Engineer: The target is a phosphatase from Abyssibacter: MSEALAAIRQYRRLGEHLHSAGQPTAAQLDQLGEAGIGLVINLALTDSDHAVPDEAQRLQAQGIVYSHQPIDFDAPSRAHLDRLGQTLSAHAQTSTLVHCAYNMRVSAMLFMHRVRHLHIAPAVALPDLLALWTPTGPWRALIDEVLVEQGHSPLPPNG
The starting minibinder is: SELFEEFGFDEKEQKYFLALAKRLEKRGVSRDTVYTLGRYFLSQSKDFEKYKSISDLLKGFKSWMESMFGFDLNEDDDDDDDFDFDNYLN

Predicted complex (target, then binder):
């Protein structure tokens, strides 16, 4: 199981039931059910460079629940975080893959979800995000807002 | 290491960072995490006026790690490590 998932670009395991990655290939999508995945949440736009046009069909043929929650990279919002969290909570016992094109949107959203909803200390969650990228612009702003709301300092530098 | 070369640590700065990493590791923070967070702090903070040297950045990094994890890294009762973070870089 983990070898098939680990081959997906930018893959990171974040918990017993929580997997993150960039866009799987069509062949990799076809292997997800056998690998134990029961839910896929896709945060990429429909027209992303690596999009698999029939992704939903391939997953549904395996009995995998598919939720497409596209996030414009330039416009992440609290509503996106809330929707993602609702879906994850509704399927908390299901092994879940959350993916986008390169695990940039996903890693930032899952950092916020882990701190805000799973109450994981930011210091524990932060390395999984920083291994993939350092968020800037509206992503950094949203992350800092969530951290402060949870009683934490924003990320350095905070000036 | 790549971190030391990237930022140009001198030997005292390298020893300071390694001592810091050793104490964090005793508290359950992996070496990989310490290097990842260290690279992040240094890269994001190096242009702030209050940090006039790599040594200043390392002191800032120690304070940030203490705040994030809730540790006092000057307090280490384990036997063979009496590293003096307050005075080593002065």
């Amino acid at each position: 199981m983990s070898e098939a998932l680990a081959a997906i670009r930018q893959y990171r395991r974040l918990g017993e039931h929580l997997h993150s990655a960039g866009q799987p290939t069509a062949a990799q999508l076809d292997q997800l059910g056998e690998a134990g995945i029961g839910l896929v949440i896709n945060l990429a736009l429909t027209d992303s460079d690596h999009a698999v046009p029939d992704e939903a069909q391939r997953l549904q043929a395996q009995g995998i629940v598919y939720s497409h929650q596209p996030i414009d990279f330039d416009a992440p919002s609290r509503a996106h975080l809330d929707r993602l969290g609702q879906t994850l909570s509704a399927h908390a016992q299901t092994s879940t893959l959350v993916h986008c094109a390169y695990n940039m949107r996903v890693s930032a959203m899952l950092f916020m979800h882990r701190v805000r909803h799973l109450h994981i200390a930011p210091a524990v969650a932060l390395p999984d995000l920083l291994a993939l990228w350092t968020p800037t612009g509206p992503w950094r702003a949203l992350i800092d807002e969530v951290l402060v709301e949870q009683g934490h300092s924003p990320l350095p530098p905070n000036g | 290491s790549e971190l030391f070369e990237e930022f140009g640590f001198d030997e005292k700065e390298q020893k300071y960072f390694l001592a810091l990493a050793k104490r964090l590791e005793k508290r359950g923070v992996s070496r990989d995490t310490v290097y990842t967070l260290g690279r992040y702090f240094l890269s994001q903070s190096k242009d702030f006026e209050k940090y006039k040297s790599i040594s200043d950045l390392l002191k800032g990094f120690k304070s940030w790690m203490e705040s994030m994890f809730g540790f006092d890294l000057n307090e280490d009762d384990d036997d063979d490590d009496d590293f003096d973070f307050d005075n080593y870089l002065n």

Analyst: Every structure and binding effect here is computed rather than measured, so however plausible, each remains a prediction.

Engineer: What does T36->N/Q44->R do in the binder's third helix?

Analyst: The pair is expected to hurt. T36 only grazes the target's P127 and L130, and Q44 lightly touches its T134, P156 and P157. The variant has no reliable placement on the target. A more polar asparagine and a long, charged arginine may suit these largely nonpolar spots poorly, but neither can be blamed alone.

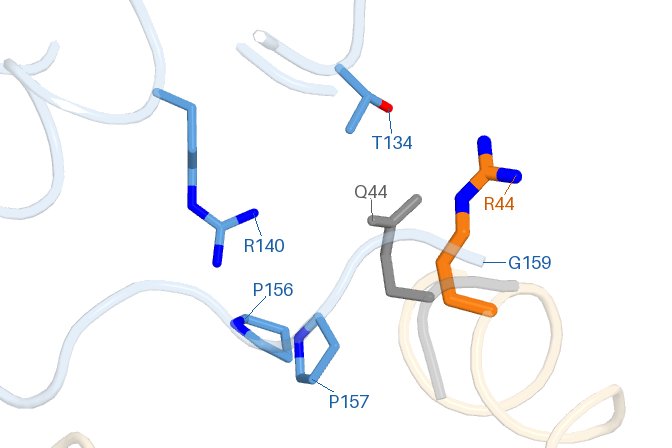
Q44->R near the target's T134, R140, P156 and P157, with the old side chain in gray, the new one in orange and target residues in blue. Dashes in these pictures mark polar contacts in a single prediction; the description keeps to bonds found in a majority of the models.

Engineer: And Q44->R/F48->H?

Analyst: That ranks lower than the starting design. The binder's F48 sits in a loop and rests against the target's P157, but with both swaps the binding position is uncertain. Arginine 44 is common to both variants, which makes it a suspect without isolating it.

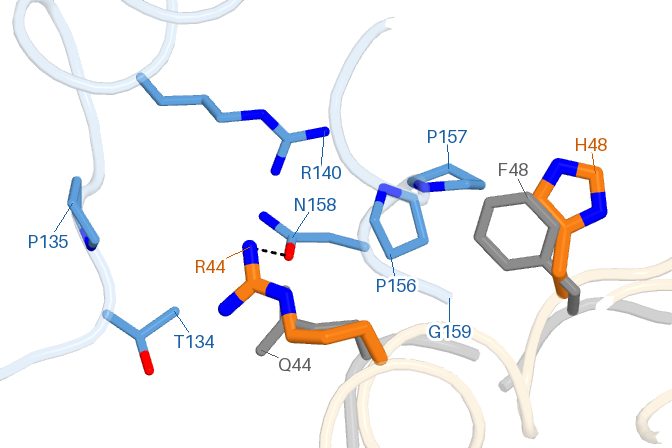
Q44->R and F48->H with the target's T134, R140 and P156 to G159.

Engineer: What about Y40->A, in the binder's third helix?

Analyst: It is predicted to bind more weakly. The tyrosine lies against the target's L130, T134 and P156 and hydrogen-bonds to the P156 backbone. Alanine has neither the ring nor the hydroxyl, which probably explains why no clear binding arrangement emerges.

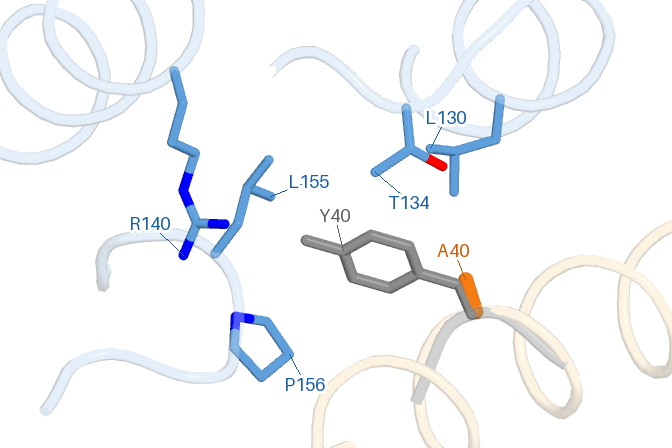
Y40->A, laid onto the earlier design's pose, near the target's L130, T134 and P156.

Engineer: How does Q44->Y fare?

Analyst: It ranks below the baseline. Glutamine's light touch on the target's T134, P156 and P157 gives way to an uncertain pose. Aromatic rings often pack well on prolines, but this one may be too bulky or rigid for the site.

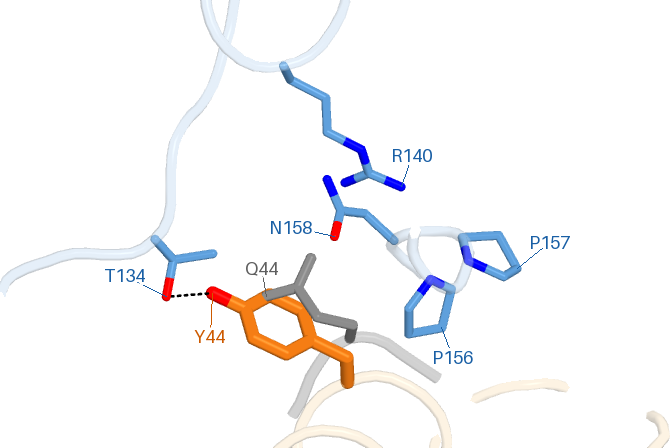
Q44->Y beside the target's T134, R140, P156 and P157.

Engineer: Suppose the swap is Y40->L.

Analyst: Leucine is expected to hurt, and the binder has no dependable placement. It is hydrophobic, but shorter than tyrosine and unable to make the side-chain hydrogen bond. Spanning the target's L130, T134 and P156 seems to take more than a greasy surface.

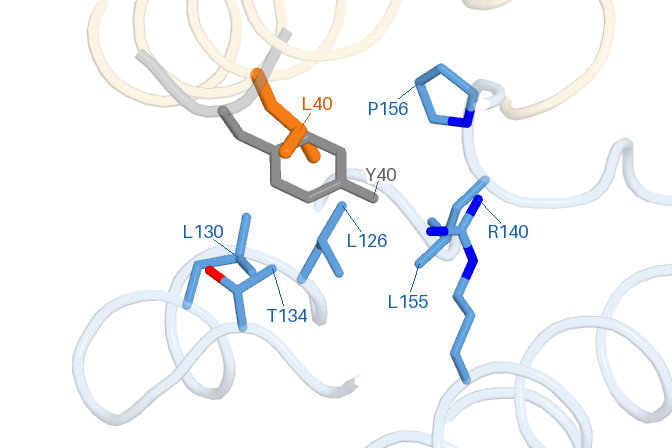
Y40->L among the target's L126, L130, T134 and P156.

Engineer: And Y40->E?

Analyst: Weaker binding is predicted, with the pose unresolved. Glutamate puts a charge where the ring covers the target's L130 and P156, and shielding a carboxylate from water there is likely to be costly.

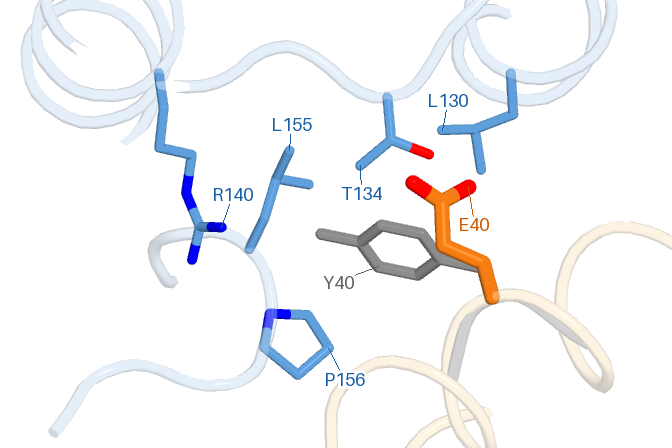
Y40->E, overlaid on the earlier design's pose, near the target's L130, T134 and P156.

Engineer: What comes of D47->G/D77->E, both in binder loops?

Analyst: This variant ranks higher and becomes the baseline. Neither position holds a consistent contact with the target, before or after. Elsewhere, the binder's Y40 gains packing on the target's L126, and its Q44 settles against P156. Glycine might let the loop relax, but the contacts don't show how the gain arises or which swap supplies it.

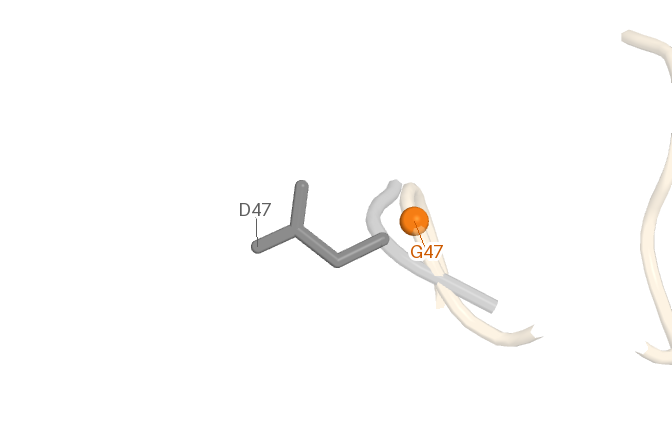
D47->G, with no target residue near enough to draw.

Engineer: From that baseline, what about Y35->F/Y40->I in the third helix?

Analyst: They are expected to hurt badly, and the binder's position becomes unclear. Y35 has no regular contact with the target, whereas Y40 now covers the target's L126, L130 and P156. A short, branched isoleucine probably cannot match that reach, though Y35->F may contribute too.

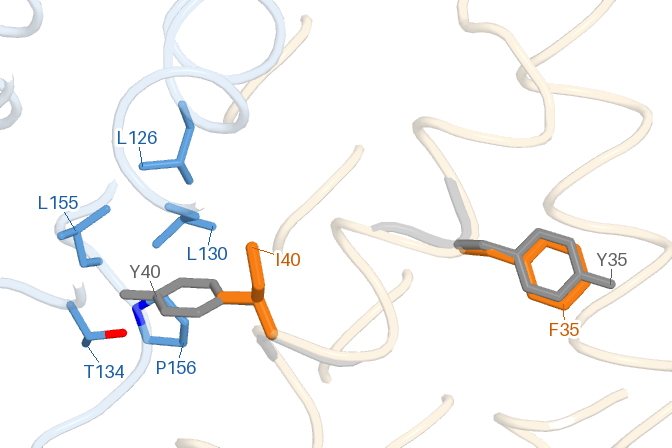
Y40->I and Y35->F, laid onto the earlier design's pose, with the target's L126, L130 and P156.

Engineer: How about Y40->A/F69->Y?

Analyst: The variant ranks far lower, with no trustworthy pose. It removes the ring that covers the target's L126, L130 and P156, and adds a hydroxyl to the binder's F69, which meets the target's A123 from the fourth helix. Y40->A already ranks lower alone in the starting design, so this says little about tyrosine 69.

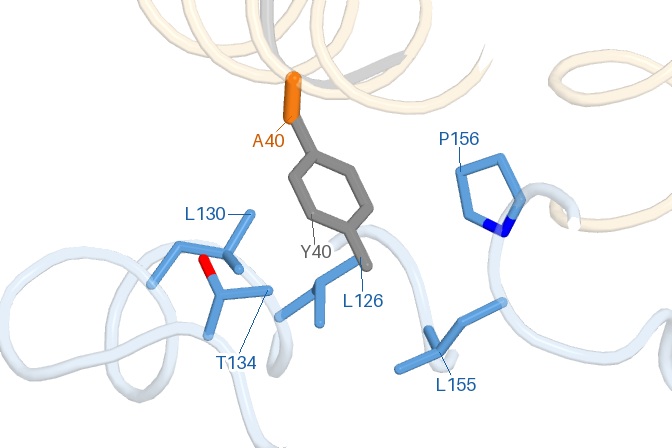
Y40->A, superimposed on the earlier design's pose, near the target's L126, L130 and P156.

Engineer: What does S45->A do in the binder's third helix?

Analyst: It is predicted to bind more weakly. Serine only brushes the target's P156 and P157, yet with alanine the placement is uncertain. The hydroxyl may matter beside the target's backbone, although such faint contacts don't establish that.

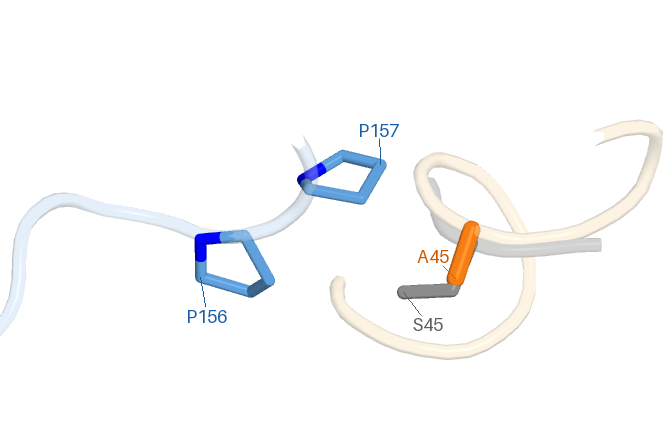
S45->A next to the target's P156 and P157.

Engineer: And Y51->F, in a binder loop?

Analyst: That ranks lower as well. Neither ring stays in contact with the target, so the effect looks indirect. The binder's T33 gains packing on the target's P127, but Y40 loses L126, Q44 loses P156, and the binder's S67 loses a hydrogen bond to the target's S153 backbone. The tyrosine hydroxyl may help hold the binder in shape.

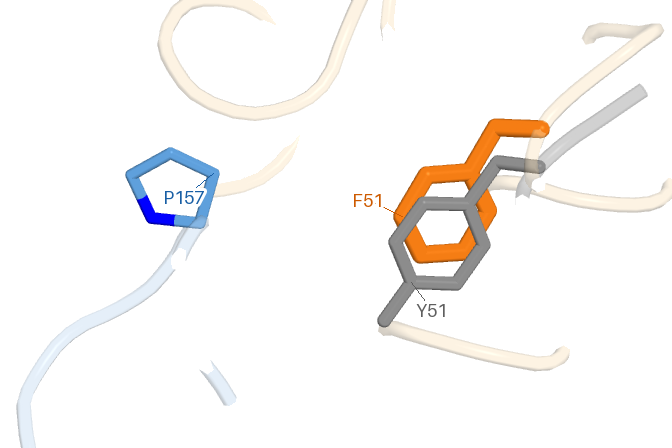
Y51->F with the target's P157.

Engineer: What happens with Y40->R?

Analyst: Much weaker binding is predicted, and no settled pose emerges. Arginine is long and has a flat tip, but it is flexible and charged, probably a poor match for the target's nonpolar L126, L130 and P156, where tyrosine lies.

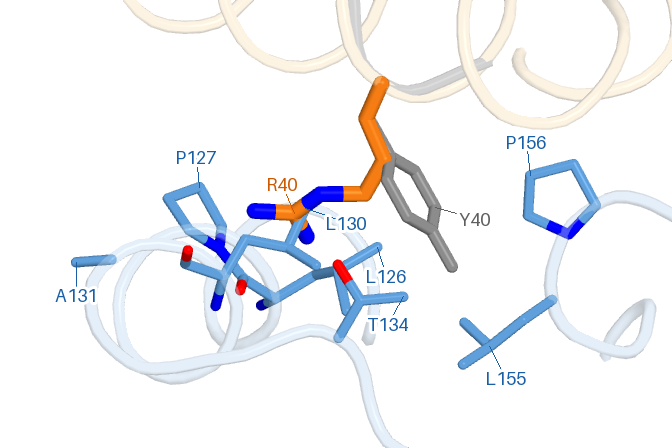
Y40->R, laid onto the earlier design's pose, among the target's L126, L130, T134 and P156.

Engineer: What about F48->H by itself?

Analyst: It is predicted to bind much more tightly, and it joins D47->G/D77->E in the baseline. Phenylalanine meets only the target's P157, while histidine lies along P157, N158 and G159. The binder's Q44 also gains a hydrogen bond to N158 and a backbone-to-backbone one with G159, and its S45 bonds to the P157 backbone. A smaller, polar ring plausibly keeps the proline packing while better suiting the polar end of the target's chain. The earlier pairing with Q44->R ranks lower, but both the arginine and the baseline differ there.

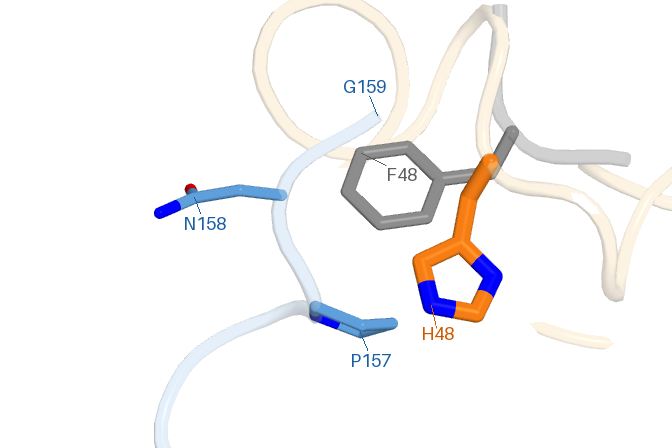
F48->H alongside the target's P157, N158 and G159.

Engineer: How does M68->Y do in the binder's fourth helix?

Analyst: It is expected to hurt a great deal. Methionine fits against the target's P122 and A123, while the tyrosine variant cannot be placed with confidence. A slim, flexible chain can probably adapt to this surface where a broad, rigid ring cannot.

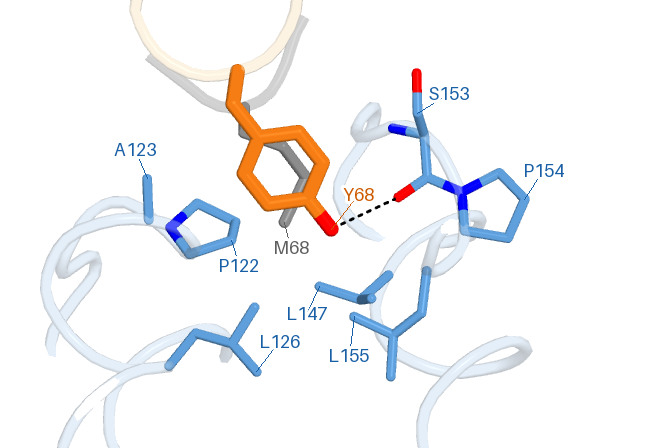
M68->Y near the target's P122, A123, L126 and L147.

Engineer: And L37->M/S67->L?

Analyst: Together they rank far below the baseline, with the pose in doubt. The binder's L37, in the third helix, nestles against the target's A123, L126 and P127. Its S67, in the fourth, hydrogen-bonds to both the backbone and side chain of the target's S153. Leucine has no hydroxyl for such bonding, and methionine changes the shape of the hydrophobic contact, so either could be responsible.

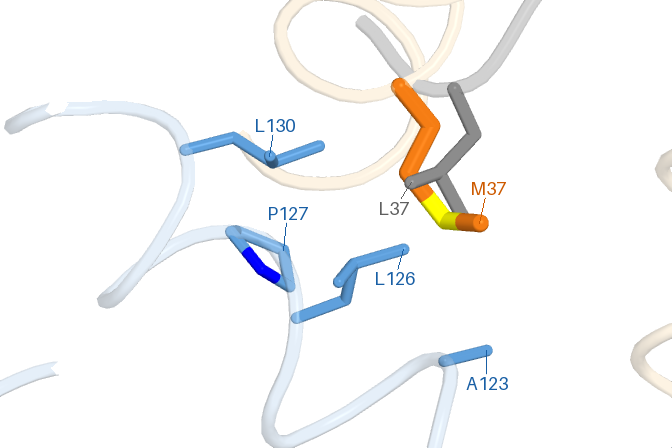
L37->M facing the target's A123, L126, P127 and L130.

Engineer: What is the effect of F69->A?

Analyst: Tighter binding is predicted, so it is carried into the baseline. The phenylalanine presses on the target's A123 and V124, whereas alanine only skims A121 and A123. Meanwhile the binder's T33 gains packing on the target's P127. Removing the ring may let the helices seat better, so a side chain that makes contact is not necessarily an asset.

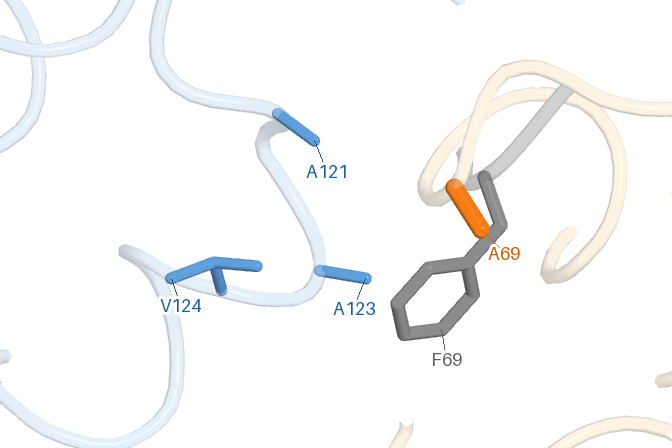
F69->A by the target's A121, A123 and V124.

Engineer: How does S45->K compare?

Analyst: It ranks lower. Serine's hydrogen bond to the target's P157 backbone is replaced by lysine lying against that proline, and the binder's H48 loses its hold on the target's N158 and G159. Taken with the alanine variant, this suggests the position needs a side chain that is both small and polar.

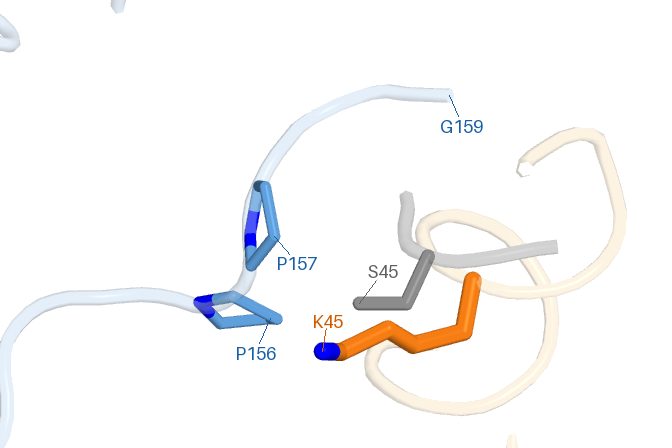
S45->K near the target's P156, P157 and G159.

Engineer: And Y40->D?

Analyst: Aspartate is expected to hurt severely. Of tyrosine's contacts with the target's L126, L130 and P156, it keeps only L130. The binder's Q44 gains a hydrogen bond to the target's R140, but that apparently cannot make up for a short, charged side chain on a nonpolar patch.

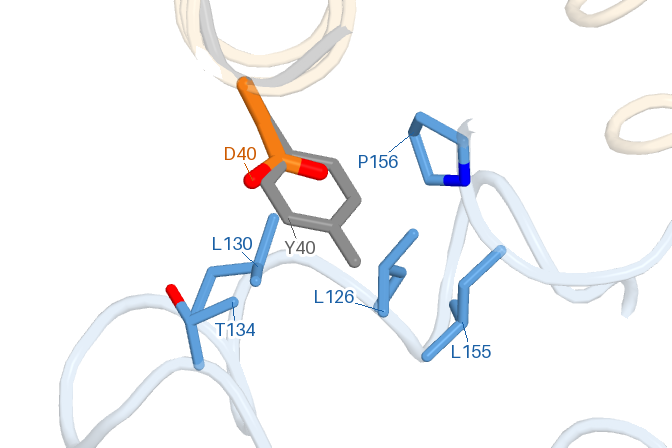
Y40->D among the target's L126, L130, T134 and P156.

Engineer: Which design comes out best overall?

Analyst: The one carrying D47->G/F48->H/F69->A/D77->E. It ranks far higher than the start, and its interface is predicted with confidence. Its sequence is: SELFEEFGFDEKEQKYFLALAKRLEKRGVSRDTVYTLGRYFLSQSKGHEKYKSISDLLKGFKSWMESMAGFDLNEDEDDDDDFDFDNYLN

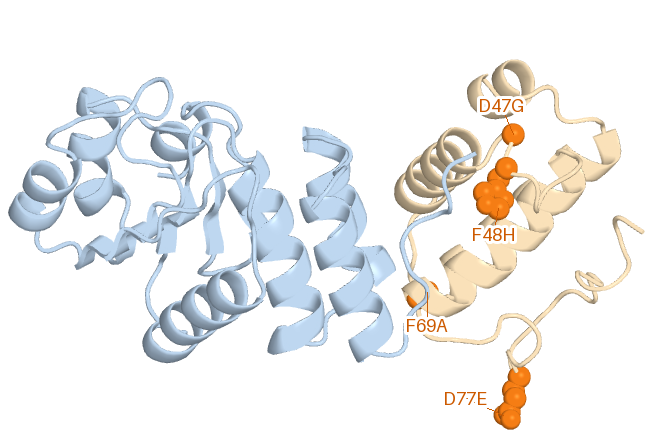
The whole final complex, with the target in pale blue, the binder in pale orange and the side chains that differ from the start as orange spheres.

Engineer: So what does this target want from a binder?

Analyst: The predictions favor nonpolar cover over the target's helical stretch from P122 to L130 and over its P156. The binder's Y40 bridges L126, L130 and P156, and its broad, uncharged ring appears essential, since every variant replacing it ranks lower. Around it, the binder's L37 covers A123, L126 and P127, T33 meets P127, F41 meets P156, and W64 lies on L126 and P156. A flexible methionine suits binder position 68, against the target's P122, A123 and L147, while alanine is preferred to phenylalanine at 69.

Along the target's terminal loop, the predictions favor modestly sized polar residues and hydrogen bonds to its backbone. The binder's S67 bonds to H152 and S153, W64 to P154, S45 to P157 and Q44 to G159, while the polar ring of H48 follows P157 to G159. Away from direct contact, they favor keeping the binder's Y51 and the G47/E77 pair. They weigh against charged or aliphatic replacements at binder position 40, bulkier side chains at 44 and 68, and giving up the small hydroxyl side chain at 45.